# Shaping a minibinder against RnfH

How does a small protein grip a surface where nonpolar patches lie among charged side chains and exposed backbone? It has to cover the patches while leaving polar groups either a partner or access to water. That is the problem posed by protein RnfH from Ectopseudomonas mendocina.

Target sequence: MDNPNIAIEVVYALADRQKLLRLSVPVGTTVREAALRSGMQQFFPELDLHHAPLGIFGKAVAKPEERVLEEGERVEIYRPLIADPKEVRKQRAAKAKTREEGEEPA

The starting minibinder, 93 residues long: SDDDVEVEAQIVFAEEDDDYVEIRYLAVVEEEDDVYAYMGALQYDKRSGRFRPKFNLTPQPDNSEEDVARVVRRHRRKILRALRRLARKWLAQ

A model of the two together, with the target as the first chain:
Amino acid sequence: MDNPNIAIEVVYALADRQKLLRLSVPVGTTVREAALRSGMQQFFPELDLHHAPLGIFGKAVAKPEERVLEEGERVEIYRPLIADPKEVRKQRAAKAKTREEGEEPA
Amino acid sequence: SDDDVEVEAQIVFAEEDDDYVEIRYLAVVEEEDDVYAYMGALQYDKRSGRFRPKFNLTPQPDNSEEDVARVVRRHRRKILRALRRLARKWLAQ
Repeated sequence: MDNPNIAIEVVYALADRQKLLRLSVPVGTTVREAALRSGMQQFFPELDLHHAPLGIFGKAVAKPEERVLEEGERVEIYRPLIADPKEVRKQRAAKAKTREEGEEPA
Repeated sequence: SDDDVEVEAQIVFAEEDDDYVEIRYLAVVEEEDDVYAYMGALQYDKRSGRFRPKFNLTPQPDNSEEDVARVVRRHRRKILRALRRLARKWLAQ
């Protein structure tokens, strides 16, 4: 009973609305745990809070399952980014191959 | 040209007072085979209707401040167009 709570926030934003939740969580709570415990999925059912990218104050957290929160931090839930370097490289390889093979056009 | 780059952005957090809306955003800029991701802010002045980008950009992991600054400077018009479109959807609330 001697583990105090800390006050943290969890935020998720879309283009036209956002939800900011304030939580009181035990000392030792990780970034992922805070997102999962926030109830944010009730407001945005499409969120996959087990896998969503997470950050703190504008910086992505590499290991949110291990990053312990501190008093006053704000967890940010991100949507997946649209651009993927592998997809870009795939598109460029296909484009270069078409130009290089020029035999298909008469 | 700006047609050589793709820009995607999402709002991360917005704050509003009587005079301004400040939109903190995460942007991804795809230039050739390279991808640059960073956090920034765009301020909207409600009286003038003007947007003002903030200069403090926070690179996401794997990107340096120098690379992000170069990409943003090089593609400023396309990036701002995407950010303003994003902000206008927020403002239509």

All structures here, and the direction of every change in binding, come from computation without experimental confirmation. Each trial alters the incumbent, the best design so far.

## Trial 1: R24H

What if histidine replaces R24 on the binder's second strand?

Prediction: The swap is neutral in silico, so the starting design stays. Arginine sits near the like-charged target R74, whereas histidine finds no steady partner. Any relief may be offset by contacts lost elsewhere.

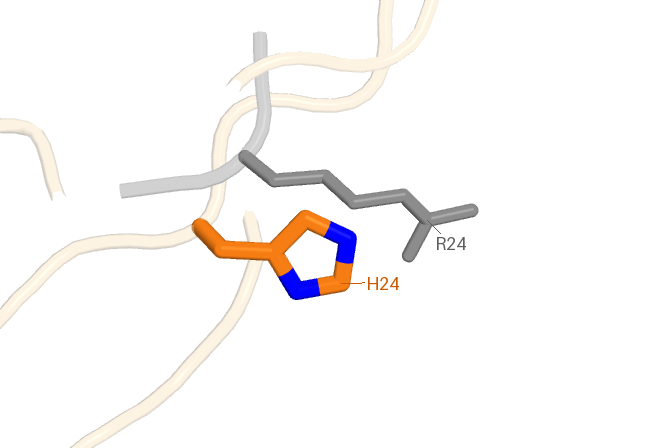
R24H, with the old side chain gray and the new orange; target residues, blue in close-ups, are too distant to appear here. Throughout, dashed lines are the polar contacts of just the one model drawn; a bond that most other predictions lack is treated as absent in the text.

## Trial 2: F13L

How does leucine compare with phenylalanine on the first strand?

Prediction: F13L is predicted to improve binding and joins the incumbent. The ring rests against target V11, Q18 and R74, which leucine only grazes. A smaller nonpolar group may fit more comfortably, though lighter contact alone does not explain the gain.

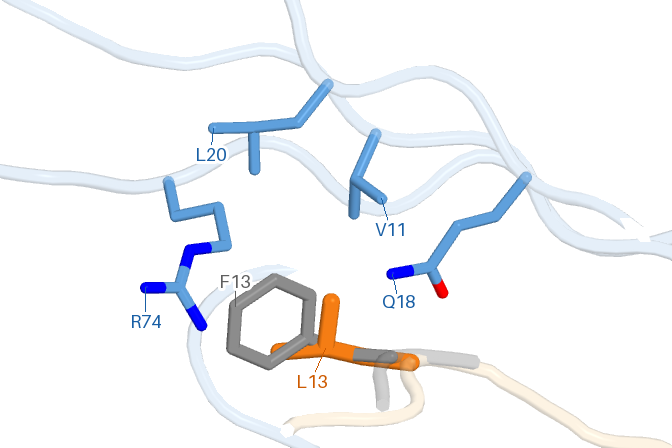
F13L beside target V11, Q18, L20 and R74.

## Trial 3: L86Q

What does glutamine do in place of this leucine on the binder's helix?

Prediction: The swap is expected to be strongly deleterious and is dropped. L86 scarcely meets target A15, yet glutamine leaves no reliable binding arrangement. Perhaps leucine supports the binder's own fold.

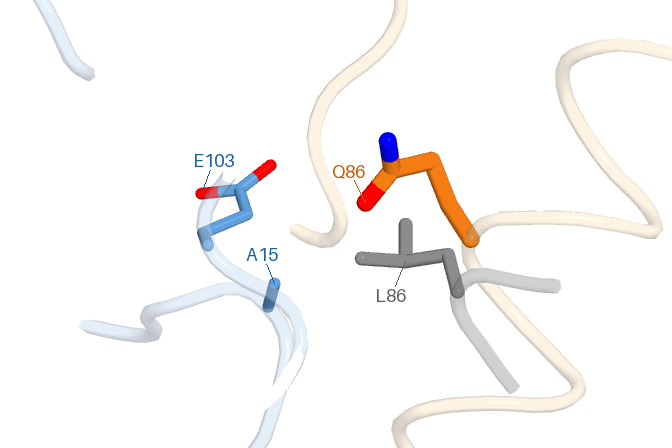
L86Q with target A15 and E103.

## Trial 4: Q10K and K89F

What follows if the first strand gains a lysine while the helix trades one for phenylalanine?

Prediction: The pair underperforms severely in silico and is discarded. Binder Q10 hydrogen-bonds to the backbone of target R79, and binder K89 lies against target A15; the variant cannot be placed with confidence. Lysine might repel R79, but either swap could be responsible.

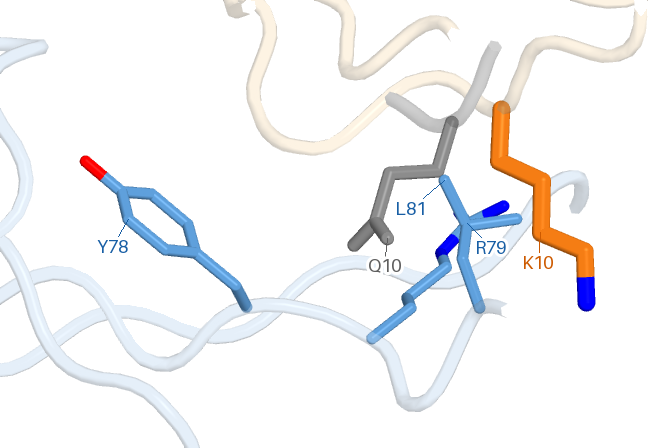
Q10K near target Y78, R79 and L81.

## Trial 5: D34W

Does a large aromatic group on the third strand make a difference?

Prediction: Modelled binding is about the same, and the incumbent stands. Aspartate skims target R89, while tryptophan leans on R89 and Q91. Neighbouring binder D33 loses its hydrogen bond to R89, possibly cancelling the benefit.

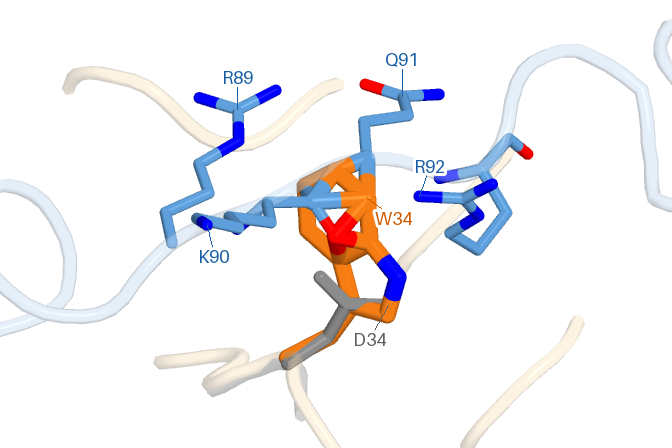
D34W with target R89, K90, Q91 and R92, the old binder overlaid on the new pose.

## Trial 6: W90Y

What happens when tyrosine replaces the helix's tryptophan?

Prediction: The variant is predicted to bind far worse and is set aside. Tryptophan lies along target A15, D16, R17 and Q18, with a backbone hydrogen bond to A15. Tyrosine merely brushes A15 and Q18, suggesting that it cannot cover this stretch.

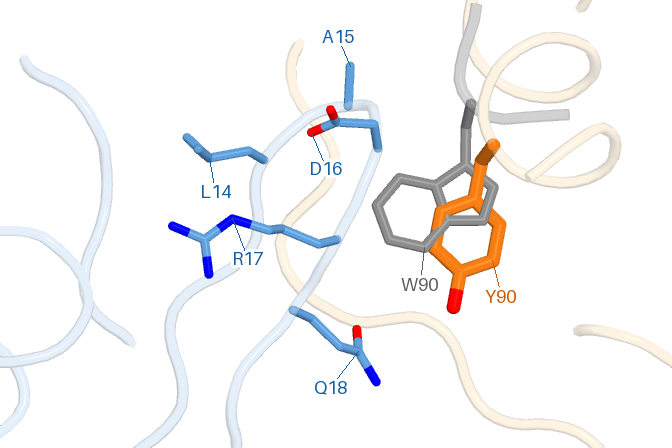
W90Y against target L14 through Q18.

## Trial 7: R24H and E30L

How does H24 fare alongside a leucine farther down the second strand?

Prediction: The pair slightly outperforms the incumbent in silico, and both swaps are kept. Histidine again removes a like charge near target R74. L30 retains glutamate's contact with target V88 but gives up its salt bridge to R92. Leucine may suit the nonpolar valine, although it is not tested alone.

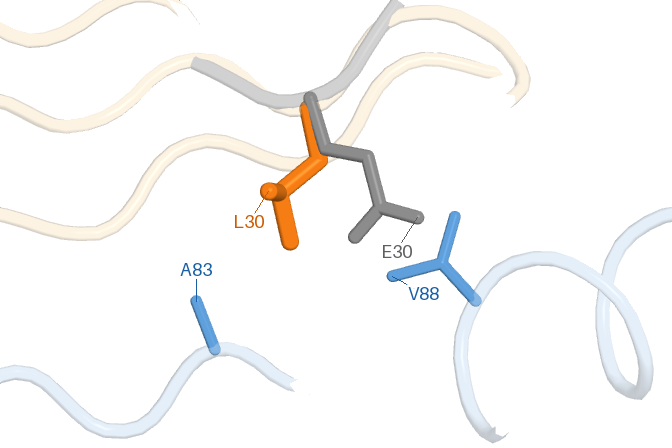
E30L with target A83 and V88, the old binder overlaid on the new pose.

## Trial 8: L13D

What if binder position 13 carries a negative charge?

Prediction: Aspartate is predicted to impair binding greatly, so leucine stays. Leucine lightly touches target V11, A13, Q18, L20 and R74; with aspartate, no dependable pose emerges. Despite the nearby arginine, stripping water from a carboxylate in these partly nonpolar surroundings is probably costly.

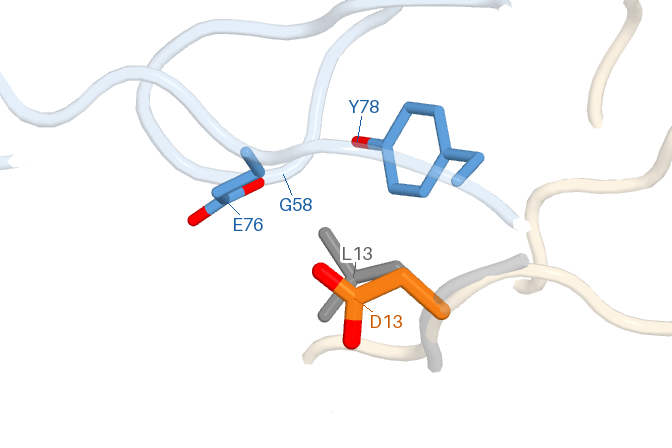
L13D with target G58, E76 and Y78, the old binder overlaid on the new pose.

## Trial 9: I23F

What comes of exchanging a second-strand isoleucine for phenylalanine?

Prediction: I23F is predicted to strengthen binding and is carried forward. Neither residue steadily contacts the target, but the pose shifts. Binder Q10 gains target Y78 and binder V12 gains target V11 and A13, while binder I11 loses packing. The ring may act indirectly, by adjusting how the strands sit.

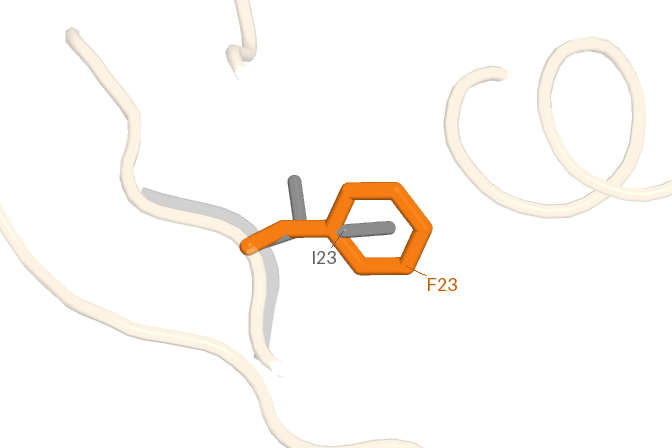
I23F, the old binder overlaid on the new pose, with no target residue within range.

## Trial 10: I11L and R85K

Do two conservative swaps, on the first strand and the helix, matter?

Prediction: Together they are computed to be neutral, and neither is kept. Leucine grazes target A13 and L14 as isoleucine does, and binder position 85 has no lasting target contact either way.

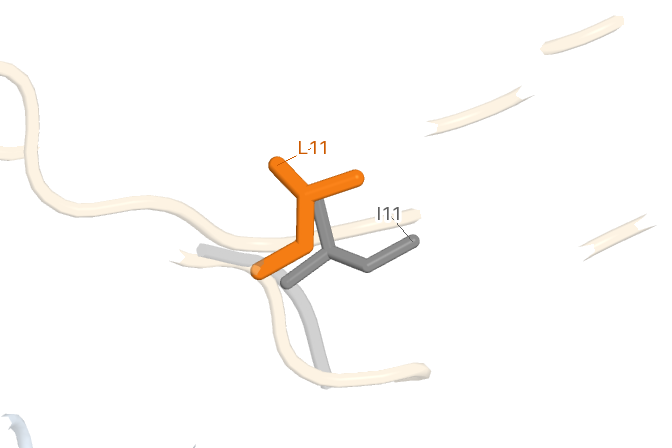
I11L, with no target residue near enough to draw.

## Trial 11: I11Y and V28Q

What if the first and second strands each gain a polar group?

Prediction: This pair is predicted to weaken binding and is dropped. Y11 only skims target A13. Q28 keeps valine's contact with target L81 and adds a hydrogen bond to the I82 backbone. However, the pose shifts and binder Q10 and V12 lose their recently gained packing, which may outweigh that bond.

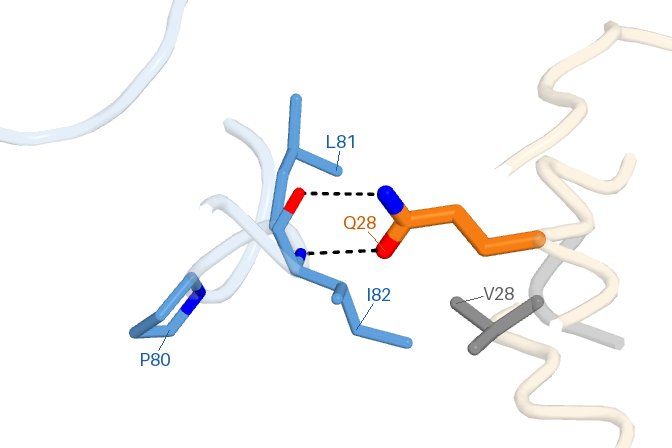
V28Q beside target P80, L81 and I82.

## Trial 12: M39F and G40A

How does the third strand respond to two bulkier neighbours?

Prediction: Binding is expected to be much worse, so the incumbent remains. Phenylalanine keeps methionine's contacts with target K59, A60 and Y78 and adds G58, but loses P53, L54 and G55. Alanine lacks glycine's backbone hydrogen bond to target G58, and the binder moves. Either swap could disturb a close fit.

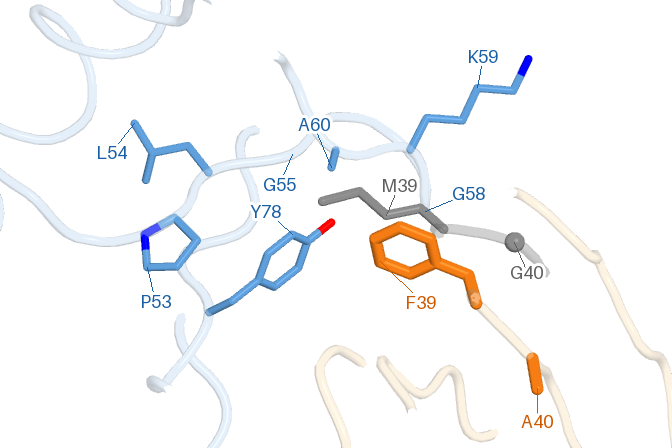
M39F and G40A with target P53, L54, G55, G58, K59, A60 and Y78.

## Trial 13: L86Q

How does glutamine at position 86 behave in the present incumbent?

Prediction: It again underperforms by a wide margin in silico and is rejected. Both residues hardly reach target A15, but the pose changes and binder Q10 and V12 lose packing. This too suggests a structural role for leucine.

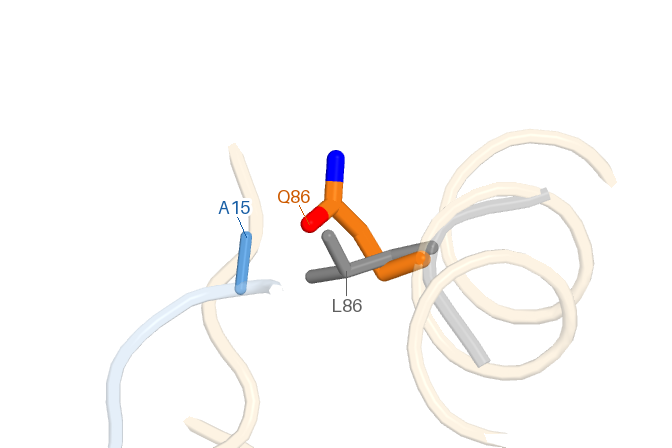
L86Q near target A15, the old binder overlaid on the new pose.

## Trial 14: A37G

What does removing a methyl group from the third strand do?

Prediction: The computed effect is neutral, and alanine stays. Neither residue holds a steady target contact. Elsewhere, binder V35 gains target A83 while binder V28 loses L81, plausibly an even trade.

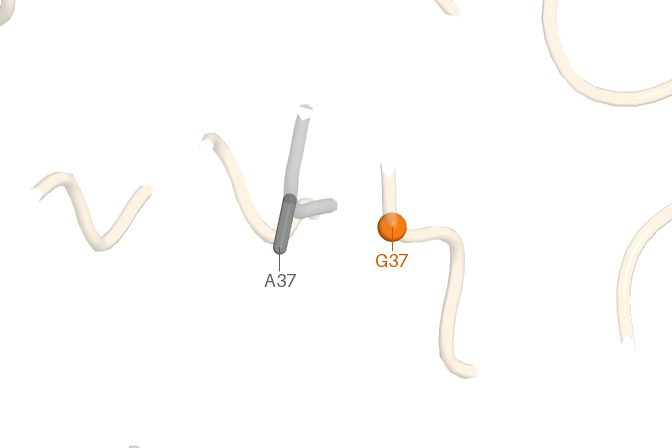
A37G, with no target residue close enough to show.

## Trial 15: R85K

What does this helix swap contribute by itself?

Prediction: Binding is predicted to be essentially unchanged, leaving the incumbent in place. The positive charge is conserved, and neither side chain consistently engages the target.

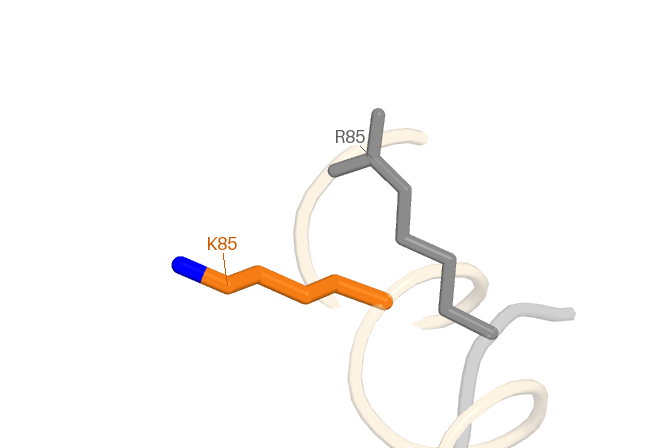
R85K, with no target residue in drawing range.

## Trial 16: W90R

What if arginine takes the place of the helix's tryptophan?

Prediction: W90R is predicted to be beneficial and is adopted. Arginine preserves packing against target D16 and R17 and makes a hydrogen bond to Q18. Given tyrosine's result, reach along this stretch seems to matter more than aromaticity. The positive charge may also suit D16.

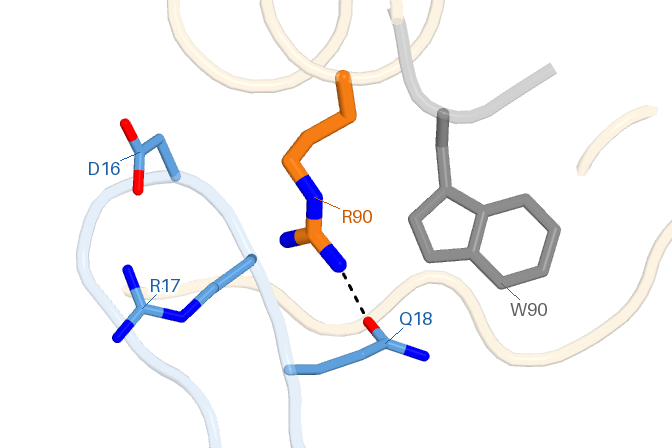
W90R against target D16, R17 and Q18.

## What RnfH asks of a binder

The overall best design carries F13L, I23F, R24H, E30L and W90R, and is predicted to bind far better than the start, with a confidently modelled interface.

Final sequence: SDDDVEVEAQIVLAEEDDDYVEFHYLAVVLEEDDVYAYMGALQYDKRSGRFRPKFNLTPQPDNSEEDVARVVRRHRRKILRALRRLARKRLAQ

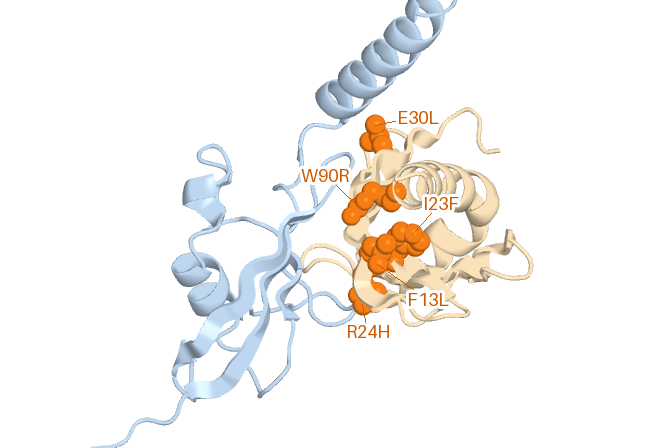
The final complex, with the target pale blue, the binder pale orange and side chains that differ from the start as orange spheres.

The predictions favor nonpolar side chains along the binder's strands: V12 against target V11 and A13, L26 against Y78 and L81, L30 against P85 and V88, and flexible M39 across the patch around P53. They also prefer leucine at 13 and, apparently for indirect support, F23 and L86.

Hydrogen bonds complete the modelled fit. Binder Q10 meets the backbone of target R79, binder G40 that of target G58, and the long binder R90 reaches target Q18. Binder H24, initially without a partner, bonds to target G58 and E76 in the final complex.

The predictions disfavor aspartate at binder position 13, glutamine at 86 and tyrosine at 90. They also disfavor Q10K with K89F, I11Y with V28Q, and M39F with G40A, although these swaps are tested only as pairs.